Study Guide: Designing a Small Binder Against a Host Attachment Protein

The target is the host attachment protein from Amphiplicatus; the sequence shown may be one domain of it.
Target sequence: MPTKHKFAFATFDGAAAQAFLVERADRRLTPLAGFPMAGEKKPEFSDQPGRAFSSADQRRSAAEPRSDHEKLIEREFVQKVAARLEELRSQKAFEKLIVAAGPRALGYWRDVAPAALSGVVAKELASDYATMDQNALMPHVEKALEG
The binder is a 63-residue minibinder built from three helices.
Starting binder sequence: SNRYFYFLLRVLYQTVRTTKDPAQYRQVKRQAFAYARRRGGREGRRLLRAARRTVRRLERLAQ

Co-folded model of the target and the binder:
């Protein structure tokens, strides 16, 4: 189809991002240049033996609300993701974009995404697939393109 | 779940095979090992072994 849009699919959270050109006829995802991207993230919990009191900083990080510093790191990561996607858009690597990210990452995205990039977002999904492998991701991409 | 850790290992692989960016490789390698060490315990040791195997394979391929 000569007027078929080139779709990209991006999924991210505060520490991980993947983005693909969608090859719908071939059921294939081709990573976009510069992806995947990795930010900073601590493990959700620690099970280091021999420390009866367990590392307080590890326990605190796993169970406590995010600090202002952690929020800033996450926001800056999402800003880098958006900047890379805008570069790719300006180079015509894709024409339409589907975004899948959890509510917190979508909040950062809406704050930091350039207007030109936001203008080509066809759909936002409140779903964090950031670390999902491509085989598991493909059904979600196909479903998003149906609607 | 250690999905983020295995994601980092995939980024290492991609960095060696596609972007060929030594600074990014070193950064993500440090992040993977730091994550595994912070995880700790039996599970942390398992992640460290996985990271070491991956790094050995990738660095041999770069020879």
């Amino acid at each position: 189809m000569p007027t078929k849009h080139k779709f990209a699919f991006a999924t991210f959270d505060g520490a991980a991002a993947q983005a693909f050109l969608v090859e719908r006829a071939d059921r294939r995802l081709t990573p976009l240049a510069g992806f995947p991207m990795a930010g900073e993230k601590k493990p959700e919990f620690s099970d280091q033996p021999g420390r009866a009191f367990s590392s307080a900083d590890q326990r605190r990080s796993a169970a406590e609300p995010r600090s202002d510093h952690e929020k800033l790191i996450e926001r800056e990561f999402v800003q880098k993701v958006a900047a890379r996607l805008e570069e790719l858009r300006s180079q015509k690597a894709f024409e339409k974009l589907i975004v899948a990210a959890g509510p917190r990452a979508l909040g950062y995205w809406r704050d930091v995404a350039p207007a030109a990039l936001s203008g080509v977002v066809a759909k936002e999904l409140a779903s964090d697939y950031a670390t999902m492998d491509q085989n598991a991701l493909m059904p979600h991409v196909e479903k998003a393109l149906e609607g | 779940s250690n999905r983020y850790f295995y994601f980092l290992l995939r980024v290492l692989y991609q960095t060696v095979r596609t972007t060929k960016d030594p600074a990014q490789y070193r950064q993500v390698k440090r992040q993977a090992f730091a994550y595994a060490r912070r995880r700790g315990g039996r599970e942390g040791r398992r992640l460290l072994r996985a990271a070491r195997r991956t790094v050995r394979r990738l660095e041999r391929l770069a020879q």

Every structure and every verdict on binding in this guide is computed, not measured in a laboratory, so read each as a prediction.

The site on the target is mostly loop, with some strand beside it. Much of it is small or greasy: Ala15, Ala16, Pro36, Met37, Ala38 and Pro43. Lys41 and Lys42 add positive charge, and exposed backbone at Gly39 and Thr131 offers hydrogen-bonding partners. In the starting binder, helix 1 brings Tyr4, Phe7, Arg10, Val11 and Gln14 to this surface, and helix 2 brings Gln31, Tyr35, Arg38 and Arg39. Phe7 has the widest reach, touching target Ala16, Gln18, Pro36, Met37, Ala38 and Thr131. Each round below tests swaps on the current lead, which at first is the starting binder.

1. Problem: Say what lysine in place of Arg17, tyrosine in place of Thr18 and alanine in place of Leu61 do, together, to the predicted interaction with the target.
Solution: They are predicted to loosen it, so the current lead stays. None of the three positions, two on helix 1 and one on helix 3, has a steady target contact before or after. The one recorded loss is elsewhere: a backbone-to-backbone hydrogen bond between binder Arg39 and target Asp47. The contacts do not show which swap is responsible.

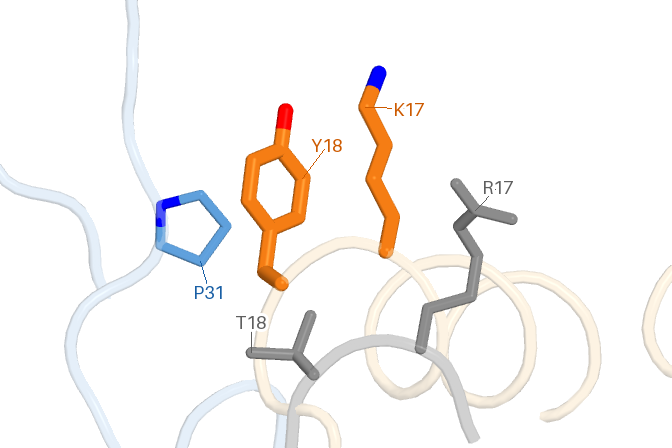
Close-up of tyrosine in place of Thr18 and lysine in place of Arg17, with the old side chains gray, the new ones orange and target residue Pro31 blue. Only one of the repeated predictions is pictured each time, with dashes for its possible hydrogen bonds; the text follows the consensus of the predictions, so the two can differ.

2. Problem: Is the variant with methionine in place of Phe7 predicted to be the better binder here?
Solution: No, it is predicted to be much worse, and the current lead stays. Phe7 lies on helix 1 against target Ala16, Gln18, Pro36, Met37, Ala38 and Thr131. With methionine, the model finds no placement it trusts, so there are no new contacts to read. Methionine is greasy too, so the likely loss is the broad, flat aromatic ring.

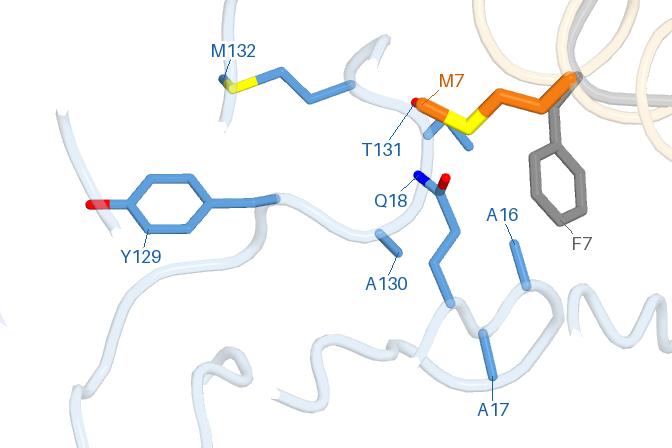
Close-up of methionine in place of Phe7, laid onto the earlier design's pose, with target residues including Ala16, Gln18 and Thr131.

3. Problem: When comparing with the current lead, could you kindly say whether alanine in place of Arg38 is predicted to improve binding to the target?
Solution: No, predicted binding declines sharply, and the swap is dropped. On helix 2, the Arg38 side chain lies against target Pro43, while its backbone hydrogen-bonds to target Ser46. The alanine version has no reliable modelled placement. Alanine is probably too short to cover Pro43 as arginine does.

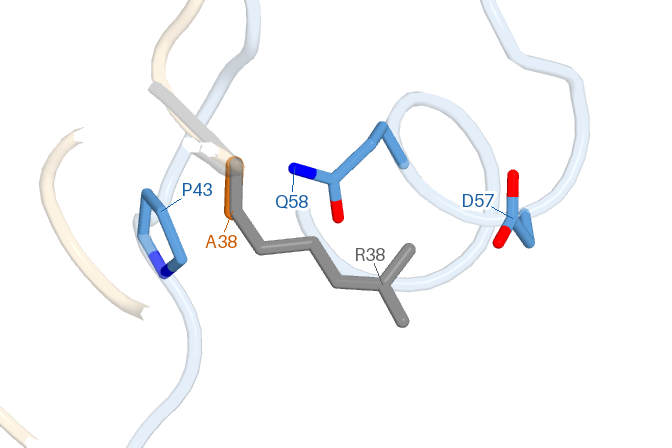
Close-up of alanine in place of Arg38, laid onto the earlier design's pose, with target residues Pro43, Asp57 and Gln58.

4. Problem: Quick question: do phenylalanine in place of Tyr4, isoleucine in place of Arg10 and glutamate in place of Gln24 make the binder bind the target better, as predicted?
Solution: No, the trio is predicted to bind far worse, and the current lead stays. Tyr4 packs on target Ala15, Ala16 and Lys41 and hydrogen-bonds to the backbone of Gly39; Arg10 hydrogen-bonds to the backbone of Thr131; Gln24 only grazes Pro36. No dependable pose emerges for the variant. Phenylalanine and isoleucine cannot make those side-chain hydrogen bonds, which may matter, but the three effects cannot be separated.

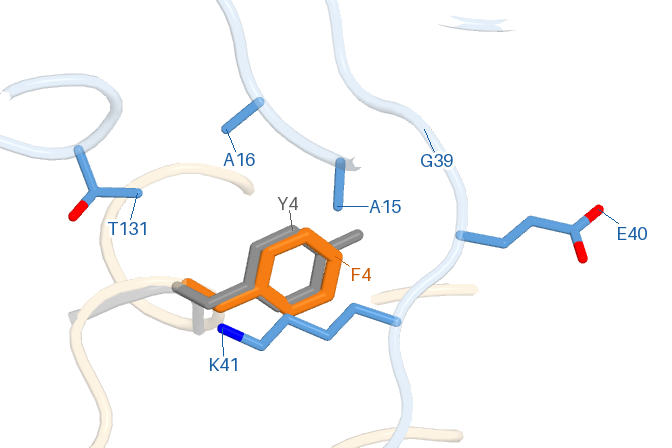
Close-up of phenylalanine in place of Tyr4, laid onto the earlier design's pose, with target residues including Ala15, Gly39 and Lys41.

5. Problem: Could you possibly give a verdict on asparagine in place of Arg38 with arginine in place of Gly40: a predicted help, a hindrance, or neither?
Solution: A serious hindrance, by prediction; neither swap is kept. Arg38 again starts against target Pro43, and Gly40, in the loop after helix 2, makes only marginal contact with target Asp47. The model cannot place the double variant with confidence. Asparagine is shorter than arginine and may cover Pro43 poorly, though the new Arg40 could also be at fault.

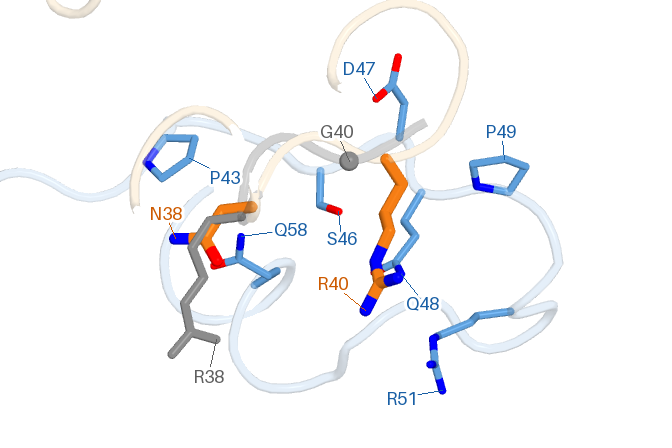
Close-up of asparagine in place of Arg38 and arginine in place of Gly40, laid onto the earlier design's pose, with target residues including Pro43, Ser46 and Asp47.

6. Problem: Could phenylalanine in place of Arg10, histidine in place of Gln14 and serine in place of Tyr35 boost predicted binding to the target?
Solution: No, they are predicted to reduce it greatly, and the current lead stays. The old side chains hydrogen-bond to the backbone of target Thr131 (Arg10), pack on Pro36 (Gln14) and pack on Lys42 and Pro43 (Tyr35). The variant yields no trustworthy pose. Serine is much smaller than tyrosine and probably leaves Pro43 less covered, but any of the three swaps could contribute.

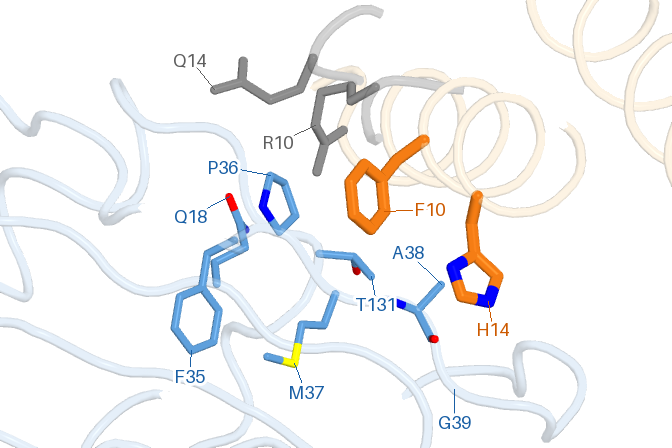
Close-up of phenylalanine in place of Arg10 and histidine in place of Gln14, with target residues including Gln18, Pro36 and Thr131.

7. Problem: Say what histidine in place of Arg3 and leucine in place of Arg10 do to the predicted interaction with the target.
Solution: Nothing notable; the interaction is expected to hold, and the current lead stays as it is. Position 3 touches target Thr131 only lightly either way. Position 10 trades its hydrogen bond to the Thr131 backbone for packing on Pro36. The pose shifts: Val11 gains Ala38, Tyr35 gains Phe45, and the backbone of Ser1 gains a hydrogen bond to Asp47, while the Arg39 backbone loses its own bond with Asp47. Greasy contact may be making up for the lost polar one.

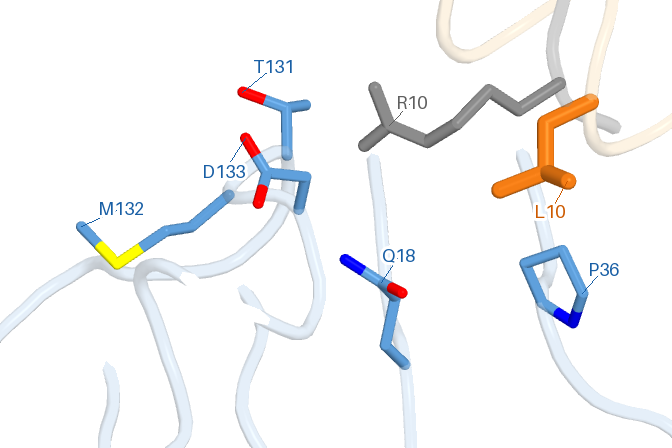
Close-up of leucine in place of Arg10, with target residues including Gln18, Pro36 and Thr131.

8. Problem: Is the variant with leucine in place of Gln14 and glutamine in place of Arg38 predicted to be the better binder here?
Solution: No, it is predicted to be worse, and both swaps are set aside. Leu14 still packs on target Pro36 and Gln38 still packs on Pro43. What goes is the backbone hydrogen bonding, from position 38 to target Ser46 and between Arg39 and Asp47. Losing those bonds may contribute, but the pair of swaps cannot be untangled.

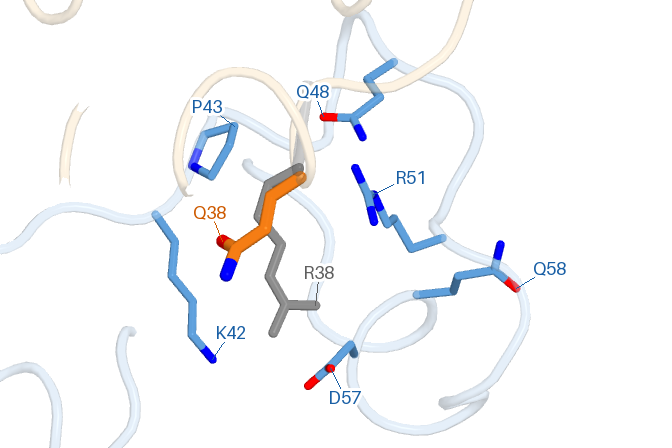
Close-up of glutamine in place of Arg38, with target residues including Lys42, Pro43 and Asp57.

9. Problem: When comparing with the current lead, could you kindly say whether tyrosine in place of Arg10, valine in place of Thr15 and isoleucine in place of Val28 are predicted to improve binding to the target?
Solution: Yes, predicted binding improves, and this triple variant becomes the current lead. Tyr10 gives up the hydrogen bond to the target Thr131 backbone and packs on Pro36 instead. Val15 has no steady target contact, and Ile28 just reaches Ala38. The backbones of Arg39 and Gly40 now hydrogen-bond to Ser46, while the Arg39 bond with Asp47 is lost, so losing that bond need not spoil a design. An aromatic ring suits a proline surface, a likely but unproven reason for the gain.

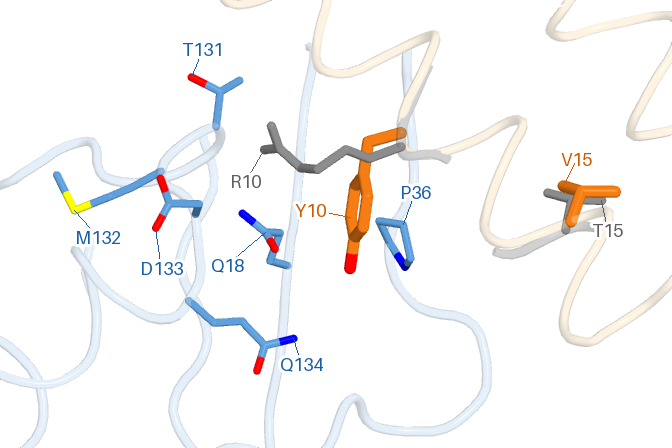
Close-up of tyrosine in place of Arg10 and valine in place of Thr15, with target residues including Gln18, Pro36 and Asp133.

10. Problem: Quick question: do tyrosine in place of Thr18 and leucine in place of Gln31 make the binder bind the target better, as predicted?
Solution: Yes, predicted binding goes up, and the pair joins the current lead. On helix 2, Gln31 hydrogen-bonds to the backbone of target Gly39; Leu31 packs on Gly39 and Glu40 instead. Tyr18 shows no steady contact yet. Tyr35 gains packing on Lys42, while Phe7 loses Met37 and the backbones of Arg39 and Gly40 lose Ser46. Leucine's greasy surface may pay better here than glutamine's polar one, though Tyr18 could share the credit.

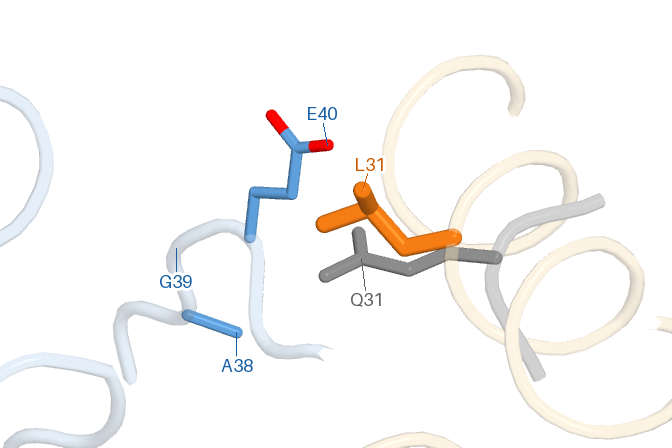
Close-up of leucine in place of Gln31, with target residues Ala38, Gly39 and Glu40.

11. Problem: Could you possibly give a verdict on isoleucine in place of Arg38 with asparagine in place of Arg39: a predicted help, a hindrance, or neither?
Solution: A hindrance, by prediction, so the current lead stays. Both arginines pack on target Pro43, and Arg38 does so despite sitting near the like charge of Lys42. Ile38 keeps the Pro43 contact and removes that clash of charge, yet the design still does worse. Asn39 only brushes Pro43 and Arg51. Its shorter side chain may be part of the cost, but the pair is not separated.

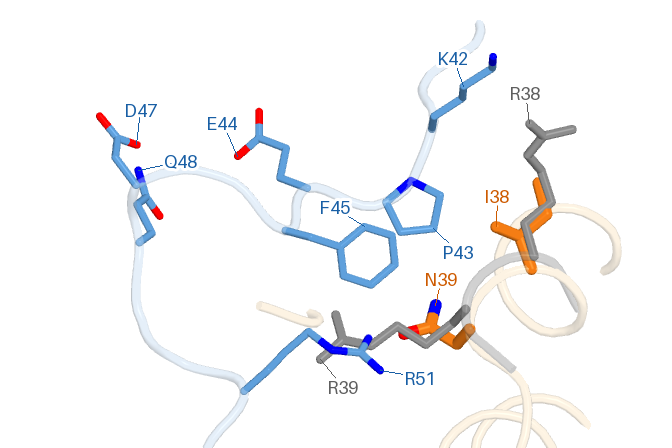
Close-up of asparagine in place of Arg39 and isoleucine in place of Arg38, with target residues including Lys42, Pro43 and Arg51.

12. Problem: Could leucine in place of Phe7 and serine in place of Arg39 boost predicted binding to the target?
Solution: No, they are predicted to reduce it drastically, and neither is kept. Phe7 now packs on target Ala16, Gln18, Pro36, Ala38 and Thr131, and Arg39 on Pro43. The variant has no pose the model stands behind. Leucine is greasy but lacks the aromatic ring, a plausible cause, with the loss of Arg39 as a possible accomplice.

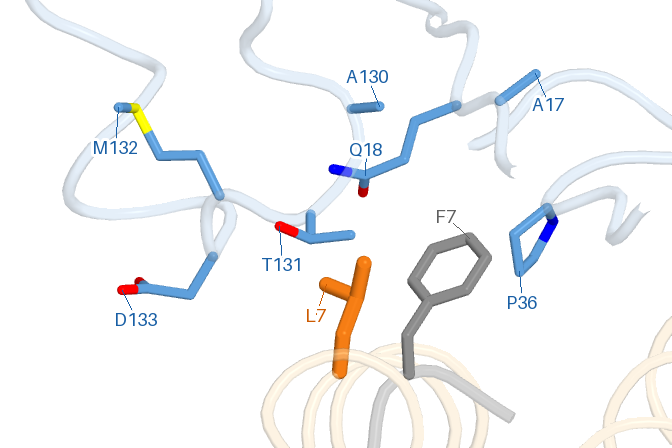
Close-up of leucine in place of Phe7, with target residues including Gln18, Pro36 and Thr131.

13. Problem: Say what valine in place of Phe7 and isoleucine in place of Gln14 do to the predicted interaction with the target.
Solution: They are predicted to loosen it severely, and the current lead stays. Phe7 starts with the same five target neighbors as in the last round, and Gln14 packs on Pro36. No convincing placement remains after the swaps. Valine is much smaller than phenylalanine and likely leaves part of that surface bare, though Ile14 may also play a role.

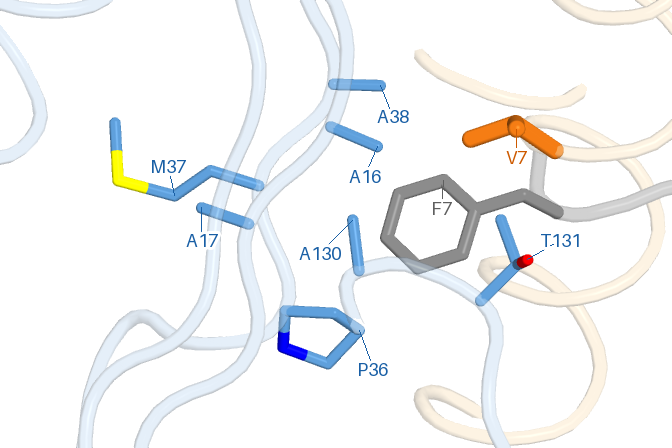
Close-up of valine in place of Phe7, with target residues including Ala16, Pro36 and Thr131.

14. Problem: Is the variant with serine in place of Arg3 and valine in place of Tyr35 predicted to be the better binder here?
Solution: No, it is predicted to be much worse, and the current lead stays. Ser3 gains a hydrogen bond to target Thr131, but Val35 loses the packing on Lys42 and Pro43 that Tyr35 provides. The pose shifts: Phe7 regains Met37, Tyr4 loses its hydrogen bond to the Lys41 backbone, and Leu31 comes away from Gly39 and Glu40. Valine is probably too small to do tyrosine's job, though Ser3 changes at the same time.

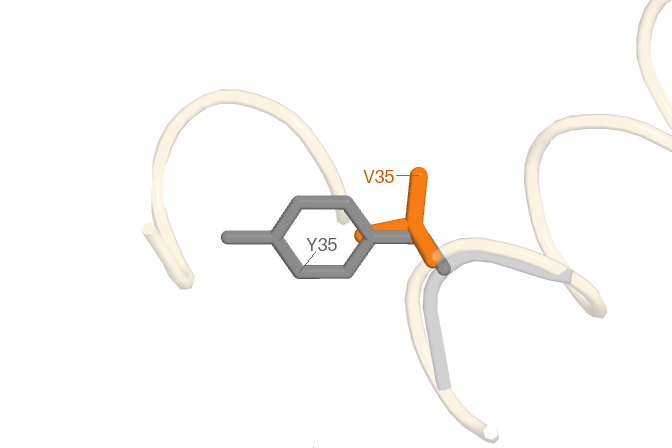
Close-up of valine in place of Tyr35, with the old binder laid onto the new pose and no target residue close enough to be drawn.

15. Problem: When comparing with the current lead, could you kindly say whether methionine in place of Tyr4, isoleucine in place of Tyr10 and tyrosine in place of Arg38 are predicted to improve binding to the target?
Solution: No, predicted binding declines steeply, and all three are dropped. Tyr4 packs on target Ala15 and Lys41 and hydrogen-bonds to the backbones of Gly39 and Lys41; Tyr10 packs on Pro36; Arg38 packs on Pro43. The model offers no firm pose for the variant. Methionine cannot replace the hydrogen bonds of the Tyr4 side chain, one likely cost among three possible ones.

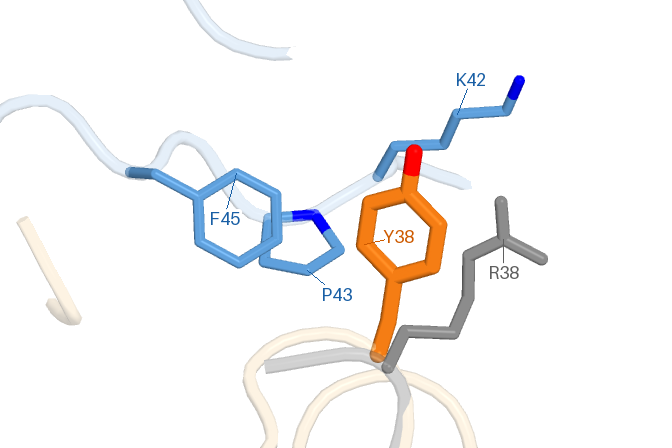
Close-up of tyrosine in place of Arg38, laid onto the earlier design's pose, with target residues Lys42, Pro43 and Phe45.

16. Problem: Quick question: do threonine in place of Phe7 and tyrosine in place of Arg38 make the binder bind the target better, as predicted?
Solution: No, the pair is predicted to bind far worse, and the current lead stays. Phe7 covers target Ala16, Gln18, Pro36, Ala38 and Thr131, and Arg38 packs on Pro43. The result has no settled pose. Threonine is small and partly polar, a poor match for a greasy patch, but Tyr38 may also do harm.

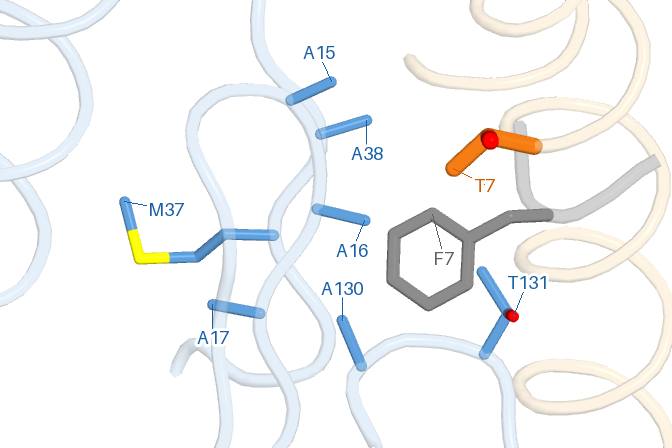
Close-up of threonine in place of Phe7, with target residues including Ala16, Met37 and Thr131.

17. Problem: Could you possibly give a verdict on arginine in place of Ser1 with glycine in place of Leu31: a predicted help, a hindrance, or neither?
Solution: A major hindrance, by prediction, and neither swap is carried forward. Ser1 has no steady target contact, whereas Leu31 packs on target Gly39 and Glu40. The model gives the variant no secure placement. Glycine has no side chain to pack with, which probably matters, although the added charge of Arg1 cannot be ruled out.

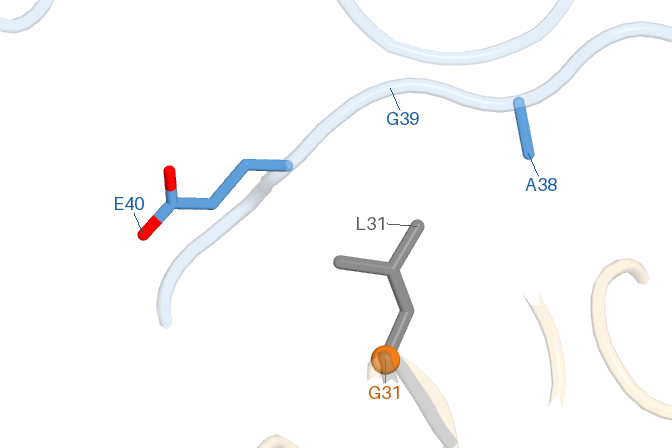
Close-up of glycine in place of Leu31, laid onto the earlier design's pose, with target residues Ala38, Gly39 and Glu40.

18. Problem: Could alanine in place of Val11 boost predicted binding to the target?
Solution: Yes, it likely boosts it, and the variant becomes the current lead. Ala11 still packs on target Pro36. Its neighbor Tyr10 leaves Pro36, packs on Gln18 and Asp133, and hydrogen-bonds to Gln18. Tyr4 loses its hydrogen bond to the Lys41 backbone, and Leu31 loses Gly39. The smaller alanine may give Tyr10 room to move. As the only swap, it earns the predicted gain by itself.

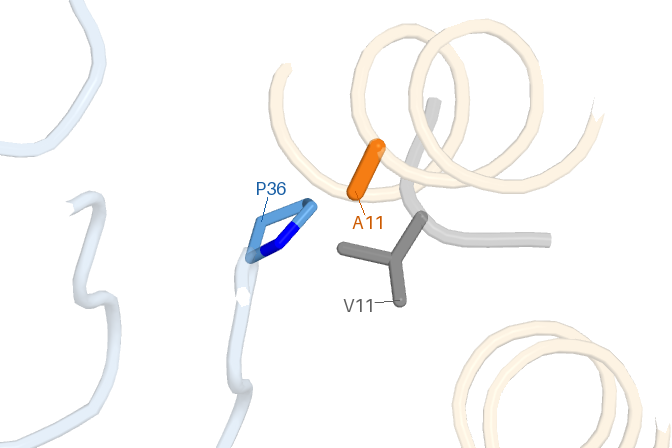
Close-up of alanine in place of Val11, with target residue Pro36.

The last lead is the overall best, predicted to be far better than the starting binder. It carries Tyr10, Ala11, Val15, Tyr18, Ile28 and Leu31.
Final binder sequence: SNRYFYFLLYALYQVVRYTKDPAQYRQIKRLAFAYARRRGGREGRRLLRAARRTVRRLERLAQ

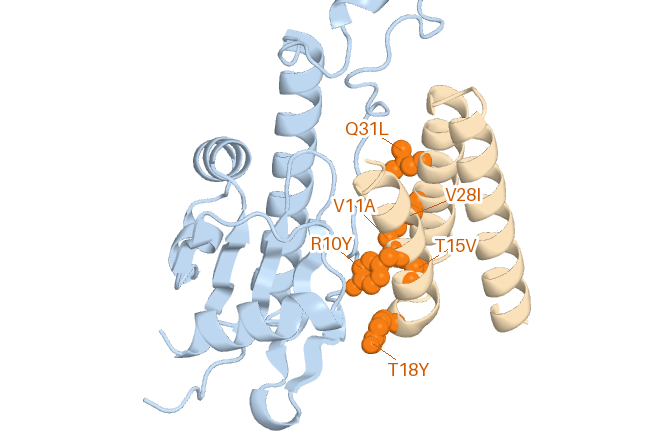
The whole final complex, with the target pale blue, the binder pale orange and the side chains that differ from the start shown as orange spheres.

What does this target want from a binder? The predictions favor a large aromatic at position 7, set against target Ala16, Gln18, Pro36 and Thr131. Methionine fails there alone, and leucine, valine and threonine fail in company. Tyrosine is favored at position 4, where it both packs and hydrogen-bonds to the Gly39 backbone; phenylalanine and methionine do badly, though always alongside other swaps.

Position 10 tolerates more. Tyrosine is the favored choice, ending up against Gln18 and Asp133 with hydrogen bonds to Gln18 and the Gln134 backbone. Small alanine beside it at position 11 is the clearest single gain. Gln14 is best kept, since histidine, leucine and isoleucine all appear in weaker variants, never alone.

On helix 2, the predictions favor greasy leucine at position 31, tyrosine at 35 and arginine at 38 and 39, the last three gathered around target Pro43. Alanine at 38 fails alone; the other replacements at these three positions also lose, but in combinations. Nearness to Lys42 does not make Arg38 expendable. Gln24, which hydrogen-bonds to the backbones of Gly34, Phe35 and Pro36 in the final model, and Arg30, which forms a salt bridge with Glu40, also look worth keeping.

Tyr18 reaches target Pro31 in the final model, yet it appears in both a weaker and a stronger combination, so its own value stays open. Above all, avoid trimming the side chains that cover the greasy patch and Pro43, and do not judge a design by one backbone hydrogen bond: the one between Arg39 and Asp47 disappears in better and worse variants alike.